Tuning a minibinder against a helix-turn-helix protein

The target is a helix-turn-helix domain-containing protein from Intrasporangiaceae: MRKPDSLTDPTALRLARTRKGLTQHELARLIGVAGGERVSRWELGTSEPRPDVLVRLAAVLDVETAALLTPPARGQDLRRLRTLAGLSARQLADQAHLSLASVQRWEAGRLQHLPPETALVRIADAVKATPAAVADALNQSRRSTRDPLG

The starting design is a 90-residue minibinder: GLSSLLELMKNKAGGSFFYNMYLKNDDDDDDDDDDNLYTKVMDFFFENSSEEEIFELYKAAVSSIDDEEEKEIFAWDFDELYEEHLESQQ

Structure prediction before any mutation:
């Protein structure tokens, strides 16, 4: 069974791999992971590739990174923005010079107000988006936490 | 444990230590874990400290920050956590 709130689309990954004519082993070698078992778990939905691995998968499979993700139910939240940029939460925090604790809370929707403009700009630079898009994504994270089914 | 860390934070040197703990990125784990060390320490600190002790830690930490943007972001985040704490006591 796929994990709740999974961002990666296991079916999209399998389809992209089979269109390229690659076995799970061959794909694992091309992206630099230990073996096809990792790819098998991703395609079964029992685990997710890290964001940097996901970007490498997209490159090898000649698809957009977004094609390997489930469609957003209501729009882009912060986790989706940073995943498309190939960044873990720690990497985002490092690049934006922000606390990891803050980034994690904000992604979880644990904020009463939007962060200051300076924080929005720093996040936007890291994920290659606008500060307005980041603000919208943070508001989406709040809505996803409060009303996950919409 | 957390009690020993709380006493360290309340001492004169605690401001710089606290700010570094706030910024610290010592784990590569990508799991969404809301219970990181900083958050646990702040929850414990708010529960076990007077308003005066909280204000003194805030002042010490802010005074340890040279950069104005980082000071603004830290102050905002501190206020967010304290507001959340106050709401949890209702």
């Amino acid at each position: 069974m796929r994990k709740p709130d999974s961002l990666t689309d296991p079916t999209a990954l399998r389809l992209a791999r089979t269109r390229k004519g690659l076995t799970q082993h061959e794909l694992a070698r091309l992206i630099g992971v230990a073996g096809g078992e990792r790819v098998s778990r991703w395609e079964l939905g029992t685990s997710e590739p890290r964001p940097d691995v996901l970007v490498r998968l997209a490159a090898v499979l000649d698809v957009e990174t977004a094609a390997l993700l489930t469609p957003p139910a209501r729009g882009q939240d912060l986790r989706r923005l940073r995943t498309l940029a190939g960044l873990s939460a720690r990497q985002l925090a490092d690049q934006a010079h922000l606390s990891l604790a803050s980034v994690q809370r904000w992604e979880a929707g644990r904020l009463q107000h939007l962060p200051p403009e300076t924080a929005l700009v720093r996040i936007a630079d890291a994920v290659k988006a606008t500060p307005a898009a980041v603000a919208d994504a943070l508001n989406q994270s709040r809505r996803s936490t409060r009303d996950p089914l919409g | 444990g957390l009690s020993s860390l709380l006493e360290l934070m309340k001492n004169k040197a605690g401001g710089s230590f606290f700010y570094n703990m706030y910024l610290k990125n010592d784990d590569d784990d990508d799991d969404d874990d809301d219970d990181n060390l900083y958050t646990k320490v702040m929850d414990f600190f708010f529960e076990n400290s007077s308003e005066e002790e909280i204000f003194e830690l805030y002042k010490a930490a802010v005074s340890s920050i040279d950069d104005e943007e980082e000071k603004e972001i830290f102050a905002w985040d501190f206020d967010e956590l304290y507001e959340e704490h106050l709401e949890s006591q209702q």

The site lies mainly between target Arg90 and Arg122, across short helices and their connecting loops, and is rich in arginine. The binder meets it with helices 2, 3 and 5 and an aspartate-rich loop. All structures and binding outcomes here are computed, not measured. Each mutant is made from and compared with the baseline, the best design so far.

1. Next to the baseline, the D27G and W76A mutant is predicted to bind about equally well. Binder loop position 27 only grazes the target either way. In helix 5, Trp76 lies against target Trp106 and His113 through Pro116, and hydrogen-bonds to the Leu114 backbone; alanine keeps only Pro116. New contacts elsewhere, including binder Asp29 with target Ser88 and Arg90, may compensate. Neither replacement is kept.

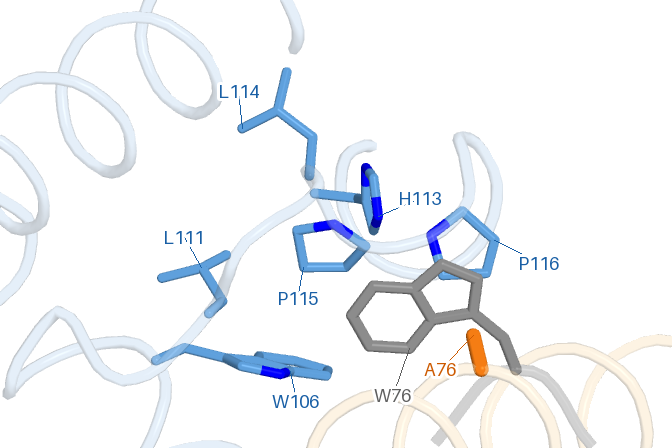
W76A near target Trp106 and His113 through Pro116, with the old side chain gray, the new one orange and target residues blue. Here and below, any dashes link polar atoms that lie close in one sampled model; the description keeps to bonds found in a majority of the models.

2. With D29E, the complex seems just as tightly bound in the model. The replacement lengthens an acidic side chain in the binder's loop, but neither version makes steady contact with the target. The baseline stands.

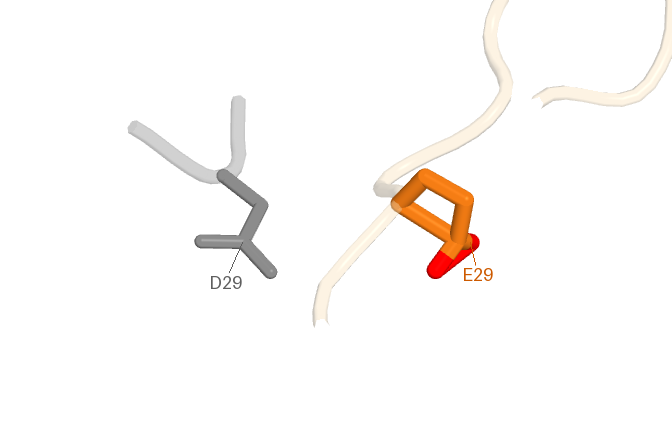
D29E, with the old binder laid onto the new pose and no target residue close enough to draw.

3. Following Y22V, the target is expected to be bound worse than by the baseline. Binder Tyr22, in helix 2, rests on target Ser99 and makes a backbone hydrogen bond with it. The mutant has no reliable pose; perhaps short, branched valine cannot replace the ring's packing.

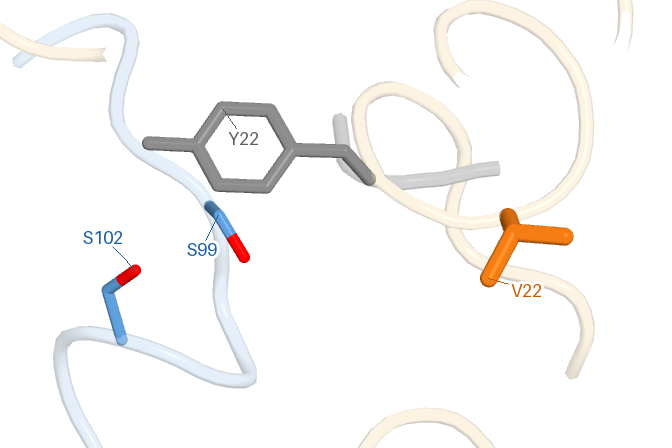
Y22V near target Ser99 and Ser102, with the mutant laid onto the earlier pose.

4. Predicted binding strength for the D30S and I73M mutant is lower than for the baseline. Binder loop residue Asp30 only brushes target Arg50, while Ile73 in helix 5 packs against target Leu98, Ala119 and Arg122. The mutant cannot be placed confidently. Flexible methionine may fit less snugly, but the replacements are not tested separately.

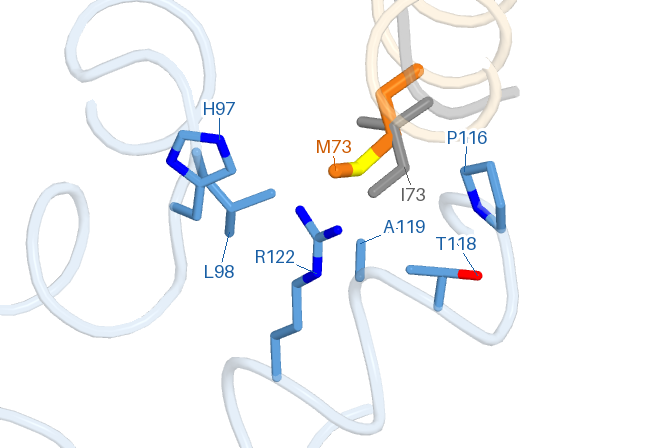
I73M near target Leu98, Ala119 and Arg122.

5. With N36L in place, the modelled target is engaged worse than by the baseline. Binder Asn36, in the loop before helix 3, touches target Ala101 and hydrogen-bonds to Gln104. Leucine is similar in size but has no polar group for that bond, and no dependable pose emerges.

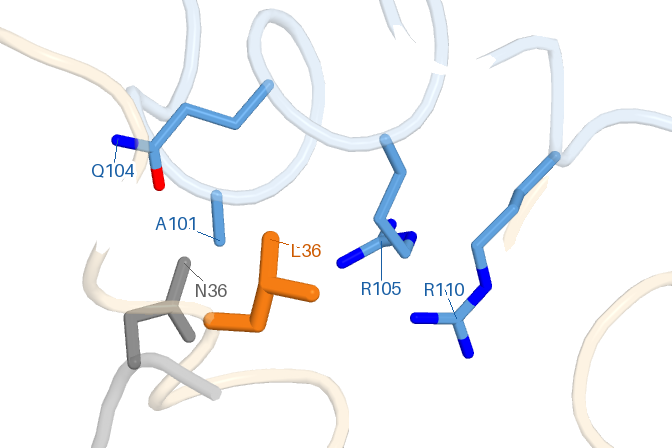
N36L near target Ala101 and Gln104, with the mutant laid onto the earlier pose.

6. Next to the baseline, the N36M mutant is predicted to bind worse. Its pose is also uncertain. Two differently shaped hydrophobic residues fare alike, suggesting that the asparagine amide matters, for bonding to target Gln104 or for shaping the loop.

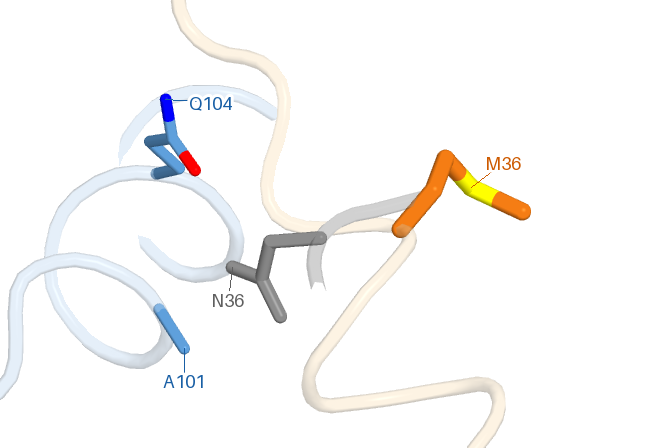
N36M near target Ala101 and Gln104, with the mutant laid onto the earlier pose.

7. With L23R, the modelled complex seems more tightly bound. Binder Leu23, in helix 2, hardly reaches target Leu98 and Ser99. Arginine packs against Leu98 and hydrogen-bonds to its backbone, so a long side chain with a donor at its tip appears to suit this target loop. This mutant becomes the baseline.

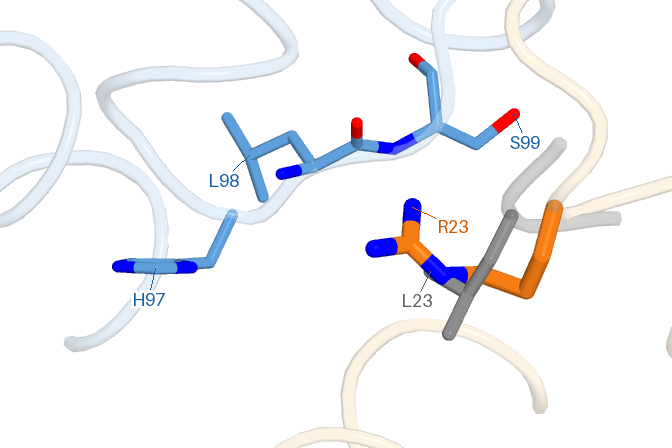
L23R near target His97, Leu98 and Ser99.

8. Following D34L, the target is expected to be bound worse than by the baseline. Binder loop residue Asp34 has no steady partner, whereas leucine packs against target Arg105, Ala108 and Arg110. The added contacts do not explain the decline; losing negative charge near arginines might.

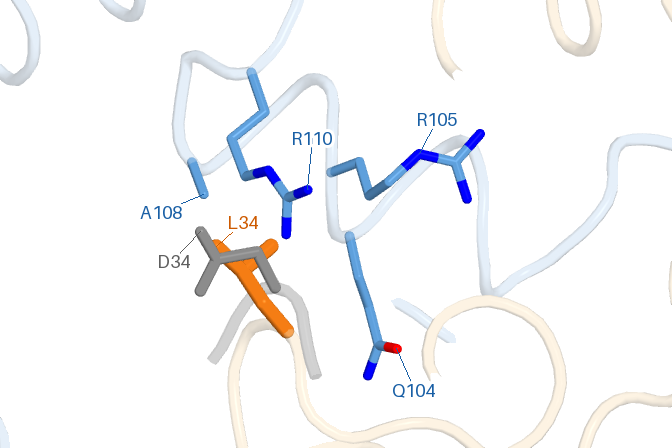
D34L near target Arg105, Ala108 and Arg110.

9. Predicted binding strength for the E72K and E80I mutant is far lower than for the baseline. In binder helix 5, Glu72 touches target Pro116 and hydrogen-bonds to Thr118, while Glu80 bonds to the backbone of target Gln112 and His113 and to the histidine itself. The mutant has no trustworthy pose. Reversing one charge and removing another plausibly suits this basic surface poorly, though each replacement's share is unknown.

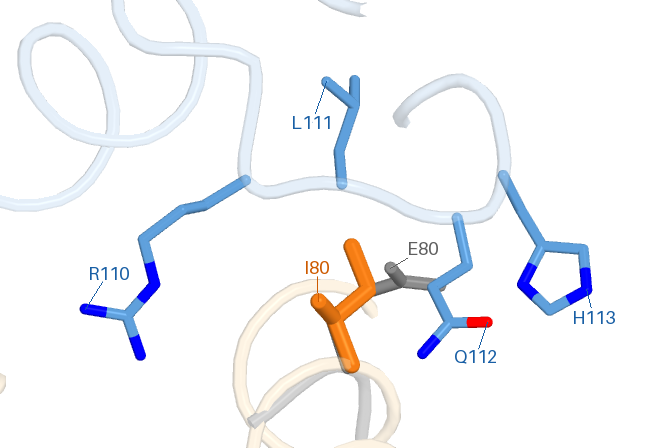
E80I near target Gln112 and His113, with the mutant laid onto the earlier pose.

10. With D26S and D77N in place, the modelled target is engaged far worse than by the baseline. Binder loop position 26 goes from grazing target Arg90 to a backbone hydrogen bond with it. In helix 5, Asn77 keeps the aspartate's bond to target Ser102 but loses its salt bridge with Arg105. Binder Tyr22 and Arg23 also lose contacts. The missing salt bridge is a likely, but unisolated, cause.

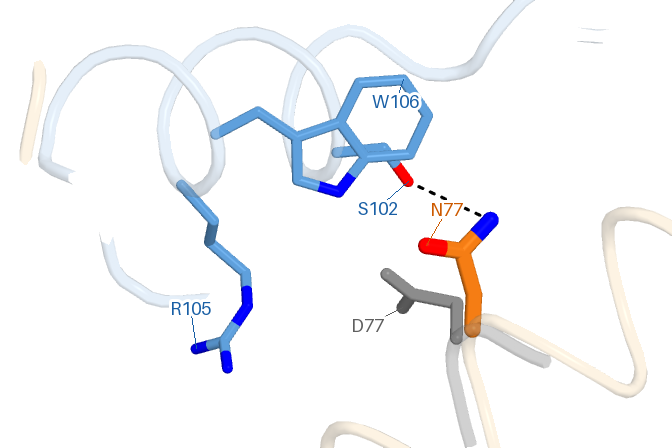
D77N near target Ser102, Arg105 and Trp106.

11. Next to the baseline, the E80H mutant is predicted to bind worse. The binder's histidine packs against target Leu111 and Gln112 and still bonds to the Gln112 backbone, but the bonds to His113 disappear. A bulky ring without negative charge may fit this loop poorly.

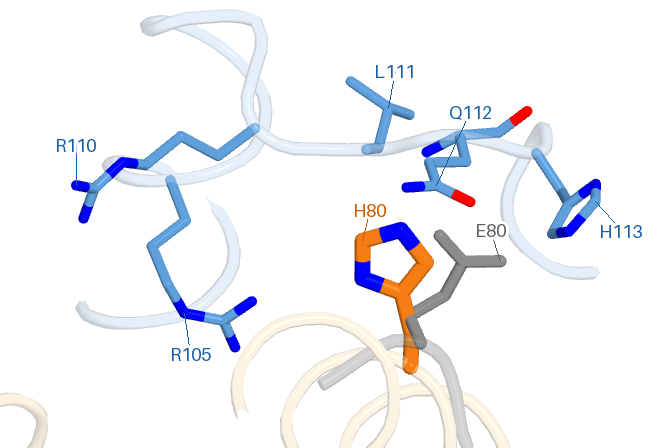
E80H near target Leu111, Gln112 and His113.

12. With E80R, the modelled complex seems far more loosely bound. Arginine touches target Leu111 and His113 but makes none of glutamate's hydrogen bonds. The pose shifts: binder Tyr22 loses its bonds to target Ser99 and Ser102, and binder Arg23 turns toward target Asp94 and His97. A long, positive side chain near the target's arginines probably drives the disruption.

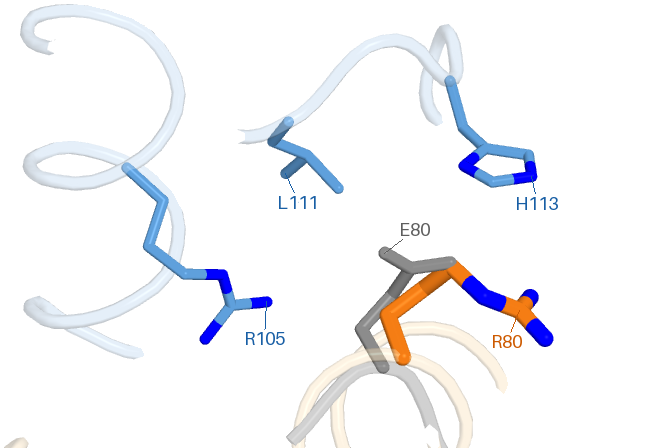
E80R near target Arg105, Leu111 and His113, with the old binder laid onto the new pose.

13. Following E80S, the target is expected to be bound about as well as by the baseline. Serine only skims target Leu111 and Gln112, so glutamate's charge and hydrogen bonds appear dispensable. The earlier declines at binder position 80 may owe more to what is introduced than to what is lost. Glu80 stays.

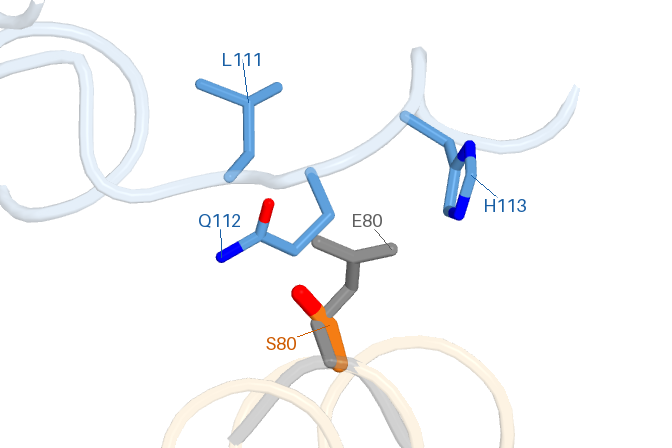
E80S near target Leu111, Gln112 and His113.

14. Predicted binding strength for the E80Q and E83Q mutant is lower than for the baseline. Binder Gln80 packs against target Gln112 without glutamate's hydrogen bonds, while position 83, also in helix 5, remains peripheral. Since serine is tolerated at 80, the lost bonds seem an insufficient explanation. Removing two charges, or leaving a sizeable amide unpaired, could contribute.

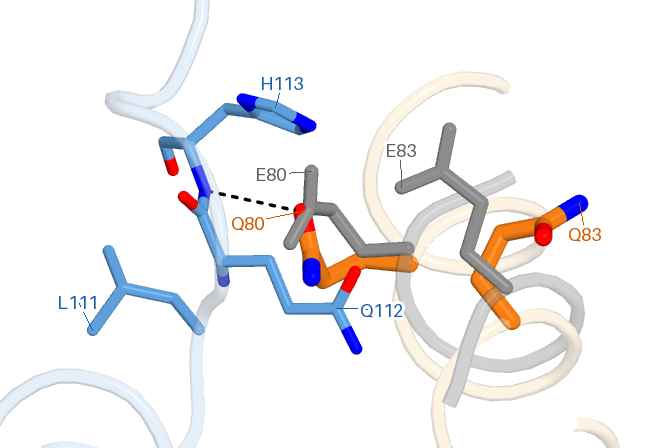
E80Q and E83Q near target Leu111, Gln112 and His113.

15. With E84D in place, the modelled target is engaged worse than by the baseline. The shorter acid in binder helix 5 keeps the salt bridge with target Arg110. Elsewhere, binder Glu72 loses its bond to target Thr118, and binder Arg23 gains one to the target's His97 backbone. These contacts offer no clear explanation.

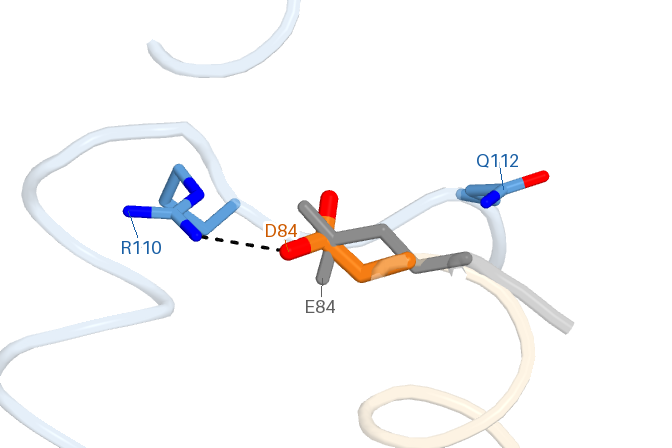
E84D near target Arg110 and Gln112.

16. Next to the baseline, the D29E and T39N mutant is predicted to bind far better. Where binder Asp29 has no steady partner, Glu29 forms salt bridges with target Arg50 and Arg90 and hydrogen-bonds to Ser88 and the Arg90 backbone. In binder helix 3, Asn39 keeps threonine's contacts with target Arg105 and adds packing and a backbone bond at Ala101. Binder Asp28 and Asp33 also reach target Gln104. D29E alone makes no predicted difference in the starting design, so Asn39, perhaps with Arg23, may help seat the loop; T39N is not tested alone. Both replacements enter the baseline.

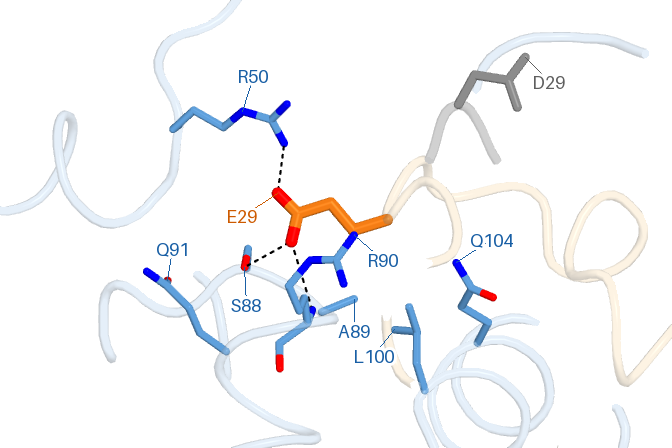
D29E near target Arg50, Ser88 and Arg90, with the old binder laid onto the new pose.

17. With L81Q and E84D, the modelled complex seems just as tightly bound. In binder helix 5, Gln81 rests on target Arg105 as leucine does, and Asp84 keeps the Arg110 salt bridge while adding one to target Arg146. Binder Asp28 and Glu29 lose hydrogen bonds, perhaps offsetting that gain. Neither replacement is kept.

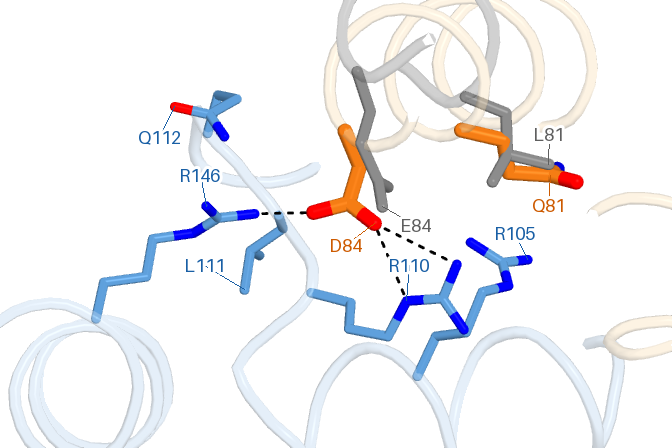
L81Q and E84D near target Arg105, Arg110 and Arg146.

The best design carries L23R, D29E and T39N, has a confidently modelled interface, and is predicted to bind far better than the start: GLSSLLELMKNKAGGSFFYNMYRKNDDDEDDDDDDNLYNKVMDFFFENSSEEEIFELYKAAVSSIDDEEEKEIFAWDFDELYEEHLESQQ

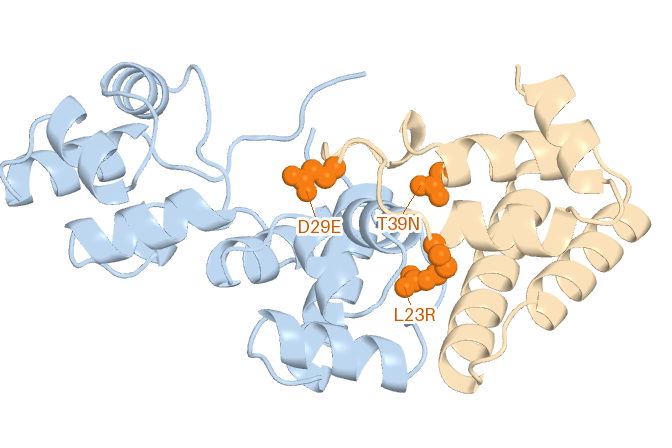
The final complex, with the target pale blue, the binder pale orange and side chains that differ from the start as orange spheres.

For this target, the predictions favor acidic side chains facing its arginines: binder Glu29 at Arg50 and Arg90, Asp77 at Arg105, Glu84 at Arg110, and Glu69 and Glu70 at Arg122. Along target Leu98 to Arg105, they favor residues that both pack and hydrogen-bond: binder Tyr22, Arg23, Asn36 and Asn39, the last alongside Glu29. Binder Ile73 and Trp76 supply hydrophobic packing, although alanine at 76 is tolerated together with D27G. Binder position 80 accepts glutamate or small serine.

The predictions argue against valine at binder position 22, hydrophobic residues at 34 or 36, and histidine or especially arginine at 80. Removing several acidic side chains at once also tends to be disfavored, even though a well-placed arginine at 23 helps.